The target was peptidylprolyl isomerase.

Target sequence: MGVQVETISPGDGRTFPKRGQTCVVHYTGMLEDGKKFDSSRDRNKPFKFMLGKQEVIRGWEEGVAQMSVGQRAKLTISPDYAYGATGHPGIIPPNATLVFDVELLKLE

Starting antibody Fv, numbered sequentially along its heavy (H:) and light (L:) chains: VH: QVQLVQSGAEVKKPGASVKVSCKASGYDSYNANDHWVRQAPGQGLEWMGYIVLLSGEAKYNEKFRGKATMTSDTSASTAYMELSSLRSDDTAVYYCARVFLLLPRFYYWGQGTTVTVSS VL: DIVMTQSPSTLSASVGDRVTITCKASQDILRGVAWYQQKPGKAPKLLISDASFLQSGVPSRFSGSGSGTEFTLTISSLQPDDFATYFCQQYLSGELTFGQGTKLEIK

A model of the two together, with the target as the first chain:
Amino acid sequence: MGVQVETISPGDGRTFPKRGQTCVVHYTGMLEDGKKFDSSRDRNKPFKFMLGKQEVIRGWEEGVAQMSVGQRAKLTISPDYAYGATGHPGIIPPNATLVFDVELLKLE
Amino acid sequence: QVQLVQSGAEVKKPGASVKVSCKASGYDSYNANDHWVRQAPGQGLEWMGYIVLLSGEAKYNEKFRGKATMTSDTSASTAYMELSSLRSDDTAVYYCARVFLLLPRFYYWGQGTTVTVSS
Amino acid sequence: DIVMTQSPSTLSASVGDRVTITCKASQDILRGVAWYQQKPGKAPKLLISDASFLQSGVPSRFSGSGSGTEFTLTISSLQPDDFATYFCQQYLSGELTFGQGTKLEIK
């Protein structure tokens, strides 16, 4: 269990995020059945977070760290790497597996 | 950096109402739950309920049902809590504590809003 | 309702002391515990999540342990800045429940 990273489009294969770097991504988040719950693409504004600072759920910390710049990947995240038994009330049900379509646009 | 800024201190008379705001900056996600927590003078922290910002759906601690009304303005990333029929024992500091989707399950806290109810 | 019972309610200690604060849940909450520090007139500051996960920027002298129903916060060598009130909090249920608090005072 954890996070599975499946490439949709390859990145440069050499520039990977390091702890302390800011990752700039576009993402679409879905429940396992494909129901969308969030998307930076709908806002037309990339999402930024600093790797290794507990700014995102564990599945993203470990999943995005495996991506190279330019890569678009499907991240399948088990509940224990996401919101677990509590979920995110009103949005993510208890014990939900999450699927994210993430594109690593750049590092800053 | 995510910051929550609450509205300023209020002094009210018994029977009045007050509306406290909590606005987030530094984060562009609409998907957050905003919790309200009160702390009476010299007392601990007491959970009042939460609102889902995107949907406006709220869940209340039964102690505060009918006393507190939570609403949201998702476009402004702002949550509101209104307290009605104020009594002197409603005197407290009221905090918003917000958990954002994508972020780990821990809360960002506003600075607190002091509401004083006195004759 | 999950009840969080915190002990002691007041703790007197000197700089350099090791102190331990205990929090007991009325039912199994796995590792769904956070610890906060609060100073007068300030909002609570998150120290530890997931029972033992130290937050960024929190000094390493703070540590947490436990699972299930019993949890501890330990400060290994007390510093002047550590005199404050400490709260445990459960969040497994999606509702927040706080311990009564422990006031850590200078001896």
């Amino acid at each position: 269990m954890g996070v599975q990273v499946e490439t949709i489009s390859p990145g440069d294969g050499r520039t990977f995020p390091k702890r302390g770097q800011t990752c700039v991504v576009h993402y679409t988040g879905m429940l396992e059945d494909g129901k969308k719950f969030d998307s930076s693409r709908d806002r037309n504004k990339p999402f930024k977070f600093m790797l290794g600072k507990q700014e995102v759920i564990r599945g993203w910390e470990e999943g995005v760290a495996q991506m190279s710049v330019g890569q678009r990947a499907k991240l399948t995240i088990s509940p224990d790497y996401a919101y677990g038994a509590t979920g995110h009330p009103g949005i993510i049900p208890p014990n939900a597996t999450l699927v994210f379509d993430v594109e690593l646009l750049k590092l800053e | 950096q995510v910051q929550l800024v609450q509205s300023g201190a209020e002094v009210k008379k018994p029977g009045a109402s007050v509306k406290v705001s909590c606005k987030a900056s530094g984060y562009d996600s609409y998907n957050a739950n905003d919790h309200w927590v009160r702390q009476a003078p010299g007392q601990g922290l007491e959970w009042m309920g939460y609102i889902v910002l995107l949907s406006g759906e709220a869940k209340y601690n039964e102690k505060f049902r009918g006393k507190a009304t939570m609403t949201s303005d998702t476009s402004a990333s702002t949550a509101y809590m209104e307290l009605s029929s104020l009594r002197s024992d409603d005197t407290a500091v009221y905090y918003c504590a917000r958990v954002f989707l994508l972020l780990p399950r821990f809360y960002y806290w506003g600075q607190g809003t002091t509401v004083t109810v006195s004759s | 309702d999950i009840v969080m019972t915190q002990s002691p309610s007041t703790l007197s200690a000197s700089v350099g002391d090791r102190v331990t604060i205990t929090c007991k849940a009325s039912q199994d909450i796995l590792r769904g515990v956070a610890w906060y520090q609060q100073k007068p007139g300030k909002a609570p500051k998150l120290l530890i999540s997931d029972a033992s996960f130290l937050q960024s920027g929190v000094p390493s002298r703070f540590s947490g342990s436990g699972s299930g129903t019993e949890f501890t916060l330990t400060i290994s060598s007390l510093q002047p800045d550590d005199f404050a009130t400490y709260f445990c909090q459960q969040y497994l249920s999606g509702e927040l429940t706080f311990g009564q608090g422990t006031k850590l005072e200078i001896k």

All structures and binding outcomes described here were predicted computationally, and none was measured.

The first trial, H:F100Y in CDR-H3, left predicted affinity essentially unchanged. The phenylalanine had only grazed target residues Tyr83 and His88, and the tyrosine merely brushed His88, its hydroxyl finding no steady partner. Nearby, H:Arg105 lost its packing against the target's Tyr83 and Thr86. The starting design remained the template, the best design so far and the basis for the next trial.

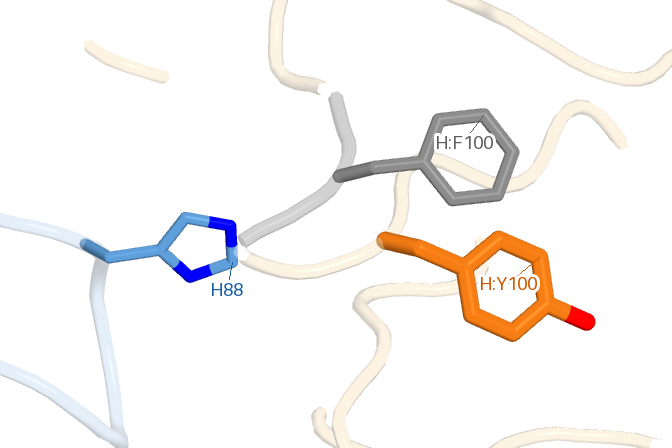
H:F100Y beside His88, with the old side chain in gray, the new one in orange and the target in blue. Only one of the repeated predictions is pictured each time, with dashes for its possible hydrogen bonds; only those that persist from model to model count as bonds in the text.

The double mutation H:N33T/L:S93N produced a large predicted gain and became the template. In CDR-H1, H:Asn33 had rested against target His88 and hydrogen-bonded to the Pro89 backbone. Threonine kept that bond, formed another to His88 and lay against Pro89. Around it, H:His35 met Pro89, H:Val99 gained a backbone hydrogen bond to His88, and L:Leu92 reached Thr86. Neither residue at L:93 made steady target contact, so the threonine was the likelier cause, although it was not tested alone.

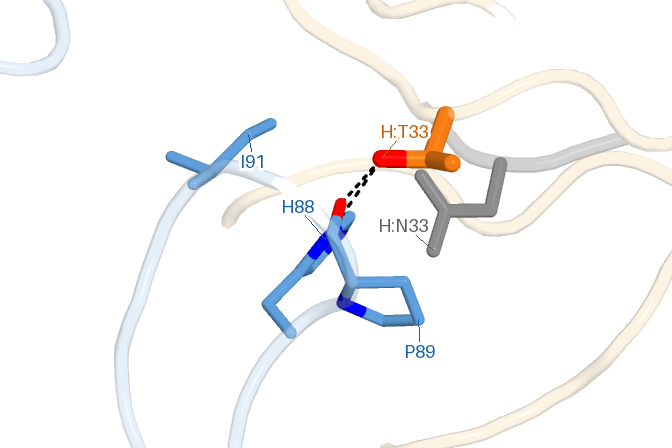
H:N33T with target residues His88, Pro89 and Ile91.

H:R105K/L:L92F was expected to reduce affinity and was set aside. In CDR-H3, H:Arg105 had leaned on target Tyr83 and hydrogen-bonded to the Gly87 backbone, whereas lysine held no lasting contact. In CDR-L3, the leucine had covered target Ala85 and Thr86, but phenylalanine only skimmed Thr86. Although charge and hydrophobicity were conserved, the shape of the flat guanidinium group or the branched leucine may have mattered.

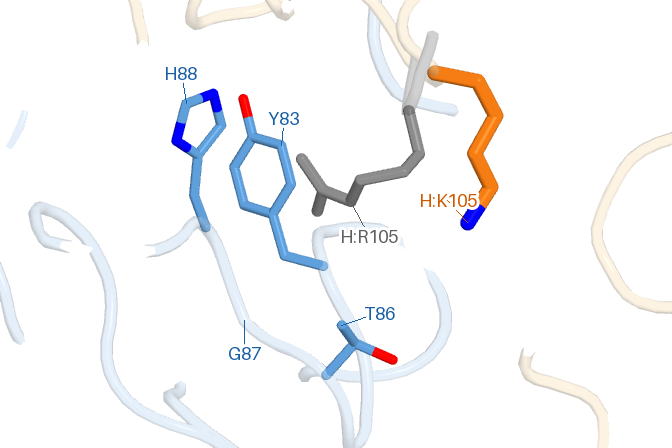
H:R105K with target residues Tyr83, Thr86, Gly87 and His88.

A large predicted loss followed H:L101R/L:Y91T. H:Leu101 had nestled among target Phe37, Asp38, Tyr83, His88, Ile91 and Ile92. Arginine added hydrogen bonds and a salt bridge to Asp38, but no longer packed against Tyr83 or Ile92. L:Thr91 kept the tyrosine's contact with target Thr86 and added a hydrogen bond, while L:Leu92 lost its hold there. Placing a charge in a mostly nonpolar site plausibly cost more than these bonds returned, though the light-chain mutation may have contributed.

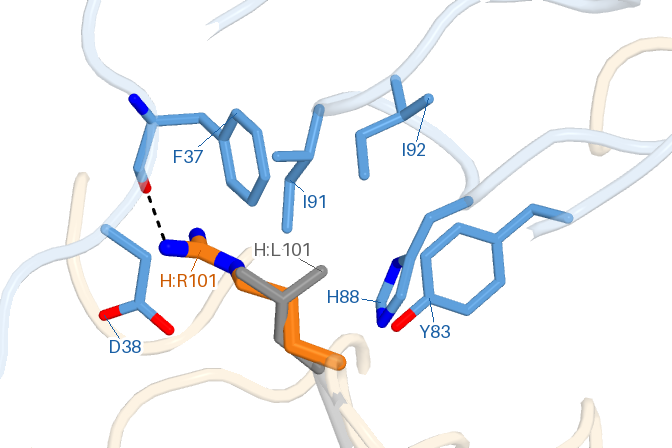
H:L101R among target residues Phe37, Asp38, Tyr83, His88, Ile91 and Ile92.

The next trial, H:Y30S/H:R105L, was expected to hurt binding. The ring of H:Tyr30 had lain along target Arg43, which the small serine scarcely reached. H:Leu105 preserved the contact with Tyr83 but could not supply the arginine's hydrogen bond to Gly87. H:Pro104 also drew away from Gln54 and Val56, and H:Thr33 packed less against Pro89. New contacts with target Lys45 and Ile57 apparently did not compensate.

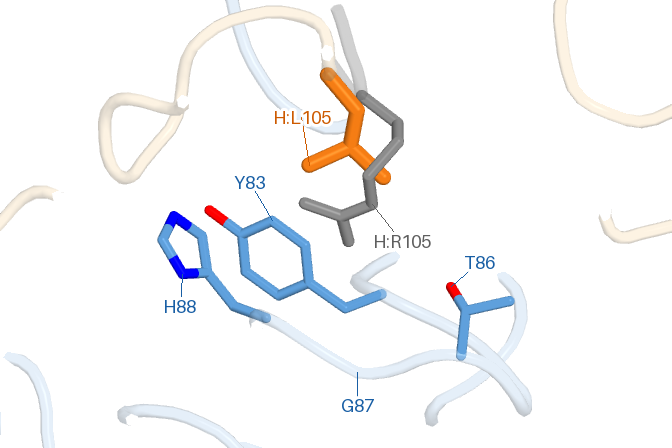
H:R105L near target residues Tyr83, Thr86, Gly87 and His88.

H:V99R, in CDR-H3, was expected to enhance affinity and entered the template. Arginine retained the valine's packing and backbone hydrogen bond with target His88, and also bonded to the backbone of Gly87. A long side chain ending in hydrogen-bond donors suits an exposed loop carbonyl, which probably explained the gain. Meanwhile, H:Thr33 exchanged its Pro89 contacts for packing against Ile91, and H:His35 left Pro89.

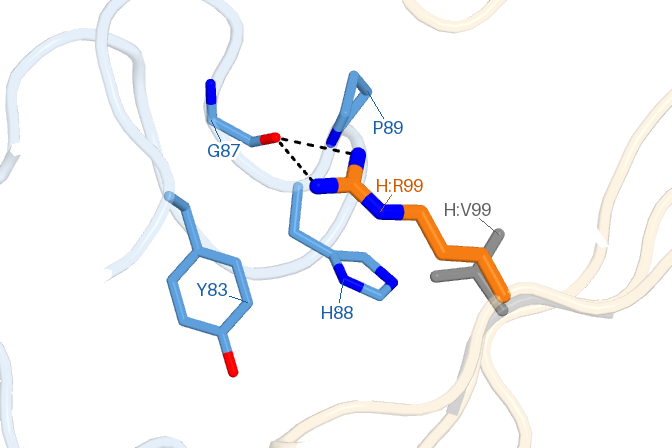
H:V99R with target residues Tyr83, Gly87, His88 and Pro89.

H:P104H/L:Y91F was predicted to be neutral and was not retained. The CDR-H3 proline had fitted against target Gln54, Glu55 and Val56. Histidine replaced this packing with a hydrogen bond between its backbone and that of Glu55, and H:Leu103 lost contact with Glu55. These changes may have roughly cancelled. L:Phe91 met target Thr86 as tyrosine had, suggesting that the hydroxyl was dispensable.

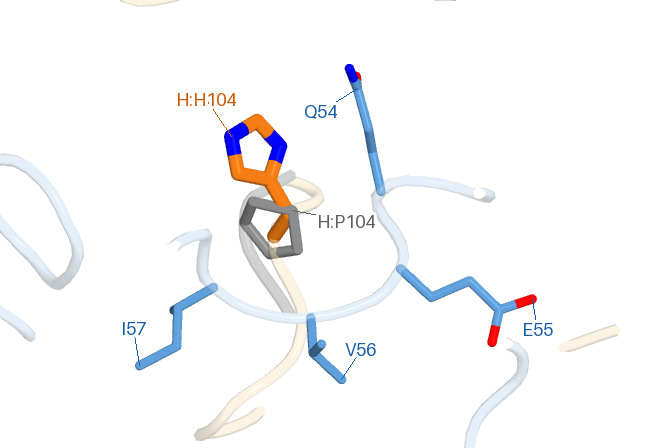
H:P104H beside target residues Gln54, Glu55, Val56 and Ile57.

With H:Y30T/H:R99S, predicted affinity fell sharply. H:Thr30 found nothing to replace the tyrosine's contact with target Arg43, and H:Ser99 gave up the hydrogen bonds to Gly87 and His88, keeping only a glancing contact with the latter. The binder also shifted on the target, perhaps because separate points of support had been weakened together.

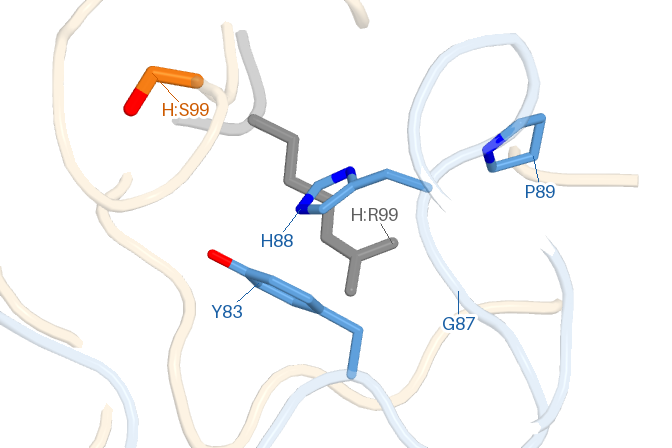
H:R99S with target residues Tyr83, Gly87, His88 and Pro89.

The CDR-H2 mutation H:L54E was expected to reduce affinity greatly. Leucine had made only marginal contact with target Phe37 and Asp38, and glutamate formed a salt bridge with Arg43. However, H:Thr33 and H:Arg99 both lost their hydrogen bonds to His88, and H:Thr33 parted from Ile91. The new ion pair seemed a poor exchange for the hold on the target's His88 loop.

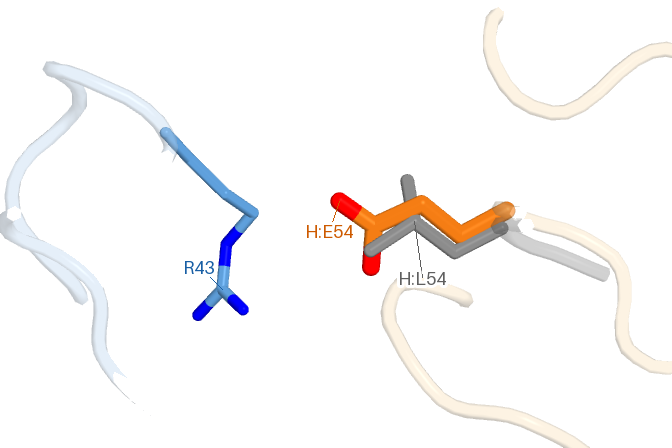
H:L54E and target Arg43, with the old binder superimposed on the new pose.

H:Y50V/H:L102Y gave a predicted loss. H:Leu102 had occupied an aromatic pocket formed by target Tyr27, Phe47, Trp60 and Phe100, with its backbone bonded to Ile57 and Tyr83. Tyrosine still touched Tyr27 and Phe100 and hydrogen-bonded to Asp38, but lost the remaining interactions, suggesting that the larger, more polar ring seated poorly. In CDR-H2, valine also gave up the contact of H:Tyr50 with target Gly90, so the effects could not be separated.

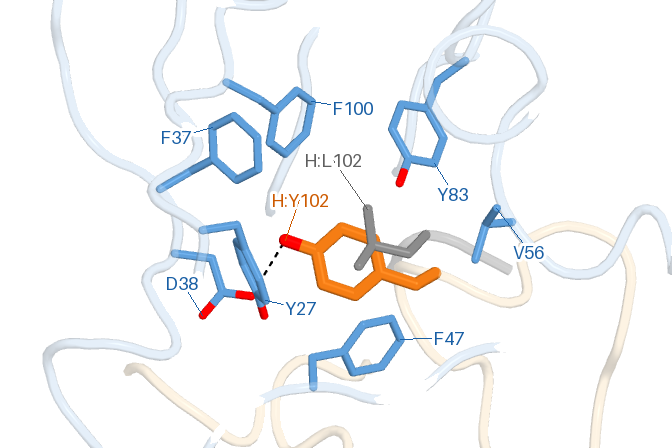
H:L102Y among target residues including Tyr27, Asp38, Phe47, Tyr83 and Phe100.

H:L54K/H:R99V was expected to hurt binding severely. Returning to H:Val99 removed the hydrogen bond to target Gly87 while preserving the His88 interactions, and H:Thr33 lost Ile91. H:Lys54, like leucine, stayed at the fringe of Phe37 and Asp38. Because the loss exceeded the earlier gain from H:V99R, the lysine probably contributed, although its contacts did not show how.

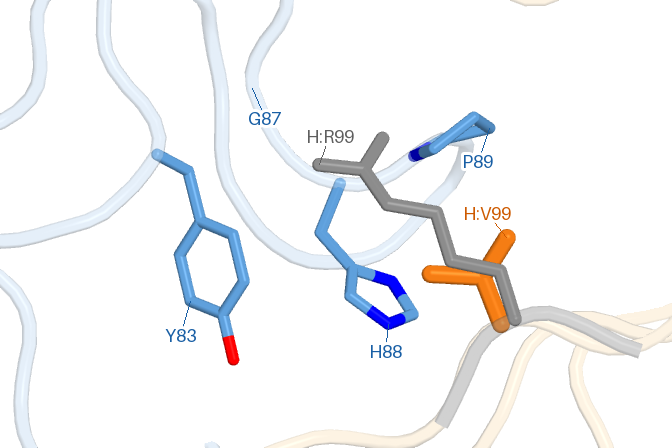
H:R99V near target residues Tyr83, Gly87, His88 and Pro89.

For H:N31L/H:F100V, the prediction was a large loss. The CDR-H1 asparagine had hydrogen-bonded to the backbone of target Phe37. Leucine, which has no polar group in its side chain, instead rested against Asp38 and Ile91. Position H:100 remained in faint contact with His88, while H:Leu103 left Glu55. The missing hydrogen bond was a plausible cause, but the phenylalanine might also have supported the shape of CDR-H3.

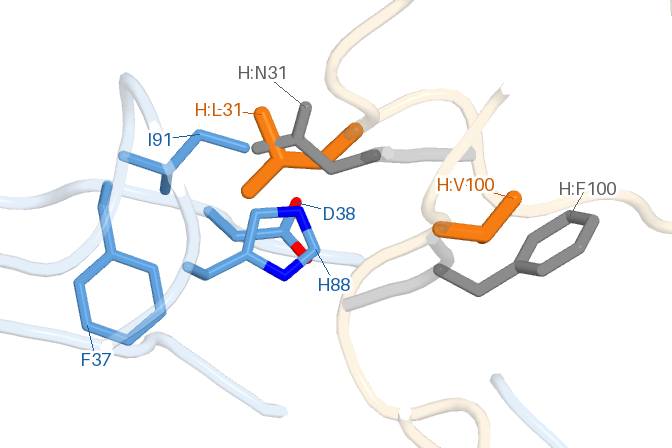
H:N31L/H:F100V with target residues Phe37, Asp38, His88 and Ile91.

H:N31R/H:Y50Q was expected to reduce affinity markedly. H:Arg31 kept the bond to the target's Phe37 backbone and formed a salt bridge with Asp38, but brought its positive charge close to Arg43. H:Gln50 lost the tyrosine's contact with Gly90, and H:Thr33 separated from Ile91. Charge repulsion, looser packing along this loop, or both may have outweighed the salt bridge.

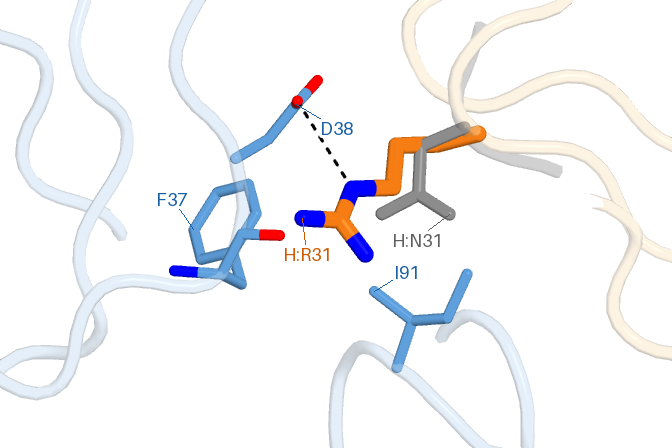
H:N31R beside target residues Phe37, Asp38 and Ile91.

Tested alone, H:R99S brought a predicted loss. Serine kept the backbone hydrogen bond to target His88 but neither packed against that residue nor reached Gly87, consistent with a need for the arginine's length. The loss was milder than with H:Y30T/H:R99S, implying that H:Y30T had added to the penalty in that setting.

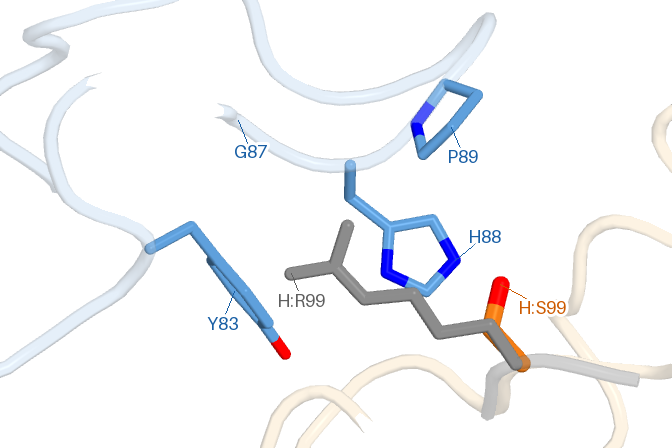
H:R99S beside target residues Tyr83, Gly87, His88 and Pro89.

H:S29F/H:Y30T was expected to help binding and became the template. H:Ser29 had only brushed target Asp38 and Phe47. Phenylalanine took over the packing against Arg43 previously supplied by H:Tyr30 and added a backbone hydrogen bond to it, while H:Thr30 settled against Phe47. H:Asp28 gained a bond to the Lys48 backbone, and H:Asn31 gained a backbone bond to Asp38 and contact with Ile91. CDR-H1 appeared to have rearranged, with threonine becoming acceptable once a neighbouring ring covered Arg43.

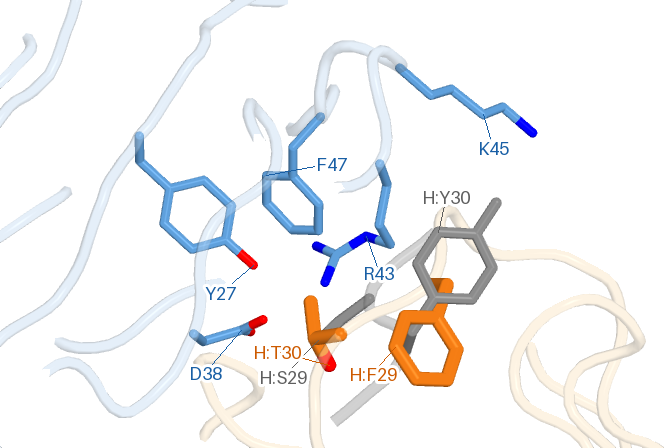
H:S29F/H:Y30T with target residues Tyr27, Asp38, Arg43, Lys45 and Phe47.

Predicted affinity declined with H:A58T/L:G32Y. Position H:58 had no steady target contact before or after mutation. In CDR-L1, where glycine had also made none, tyrosine reached target Ala85 and Thr86, but L:Leu92 lost its contact with Thr86. On the heavy chain, H:Thr33 and H:Tyr50 gained contacts with Pro89 as H:Thr33 left Ile91.

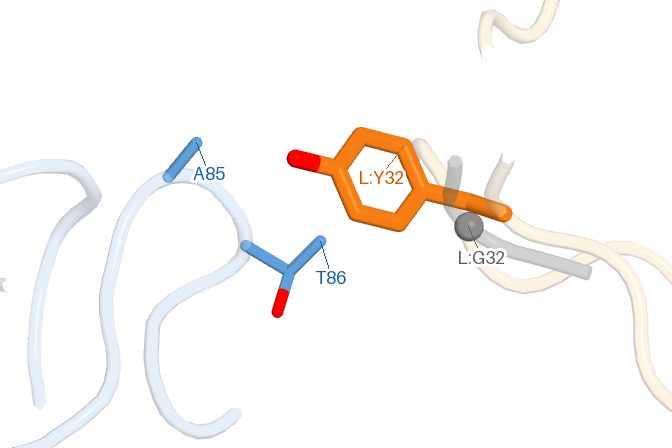
L:G32Y with target residues Ala85 and Thr86.

The pair L:R31K/L:G32Y was expected to hurt binding. Neither arginine nor lysine at L:31 engaged the target consistently. L:Tyr32 again lay against target Thr86 at the expense of L:Leu92, pointing to the mutation shared with the preceding trial.

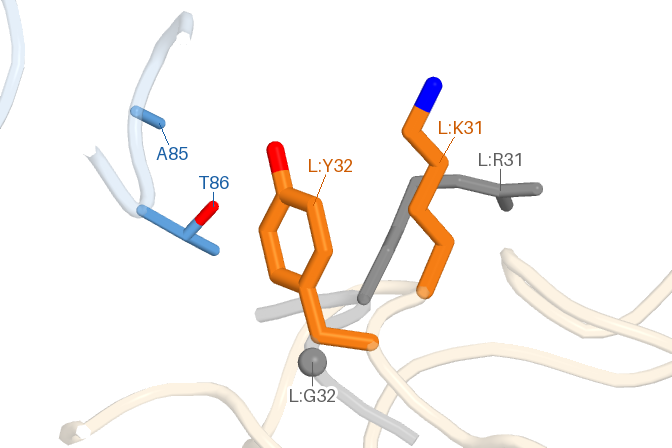
L:R31K/L:G32Y with target residues Ala85 and Thr86.

L:G32Y on its own was expected to reduce affinity, so the template stood. The ring covered target Ala85 and Thr86, and L:Leu92 once more lost Thr86. This mutation was therefore enough to account for both preceding losses. The tyrosine may have displaced a better-fitting contact, or the loop may have needed the flexibility of glycine.

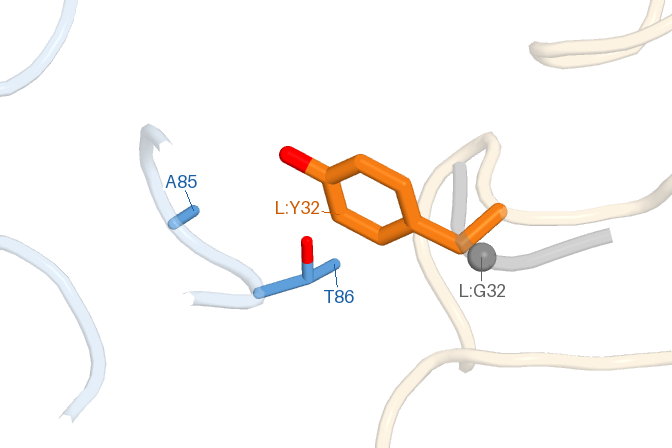
L:G32Y beside target residues Ala85 and Thr86.

The best design overall carried H:S29F/H:Y30T/H:N33T/H:V99R/L:S93N. It showed a large predicted gain over the starting antibody, and its interface was modelled with confidence.

Final sequence: VH: QVQLVQSGAEVKKPGASVKVSCKASGYDFTNATDHWVRQAPGQGLEWMGYIVLLSGEAKYNEKFRGKATMTSDTSASTAYMELSSLRSDDTAVYYCARRFLLLPRFYYWGQGTTVTVSS VL: DIVMTQSPSTLSASVGDRVTITCKASQDILRGVAWYQQKPGKAPKLLISDASFLQSGVPSRFSGSGSGTEFTLTISSLQPDDFATYFCQQYLNGELTFGQGTKLEIK

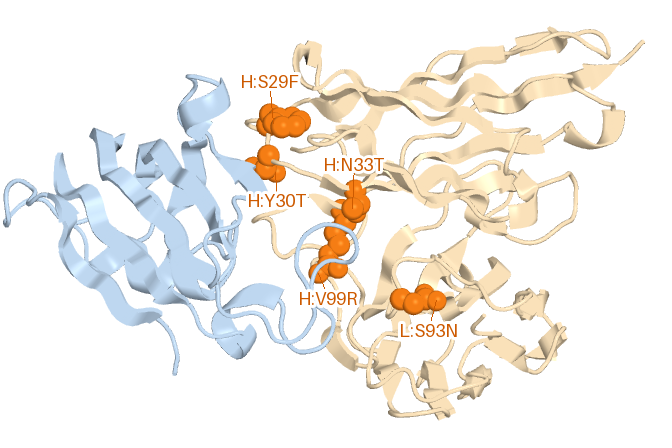
The whole final complex, with the target in pale blue, the binder in pale orange and side chains that differ from the start as orange spheres.

Taken together, the predictions favored a hydrophobic centre in CDR-H3. H:Leu102 filled the target pocket of Tyr27, Phe47, Trp60 and Phe100, and H:Leu101 lay among Phe37, Tyr83, Ile91 and Ile92. Beside this centre, they favored hydrogen bonds to the target's Gly87 and His88, supplied by a compact threonine at H:33 and a long arginine at H:99, with H:Tyr50 and H:Val52 resting against Gly90. In CDR-H1, the preferred arrangement placed an aromatic ring against target Arg43, paired H:Thr30 with H:Phe29, and kept a neutral hydrogen-bonding residue at H:31. The predictions also favored keeping L:Leu92 against Thr86 and retaining H:Arg105, although the latter was not among the final model's steady contacts.

They disfavored a charge at H:54, a short side chain at H:99 and tyrosine at L:32. Larger, more polar replacements for the central leucines also fared poorly, though only paired mutations tested them. Added salt bridges or aromatic contacts brought no predicted benefit where they cost the binder its existing hold on the target loop from Thr86 to Ile92.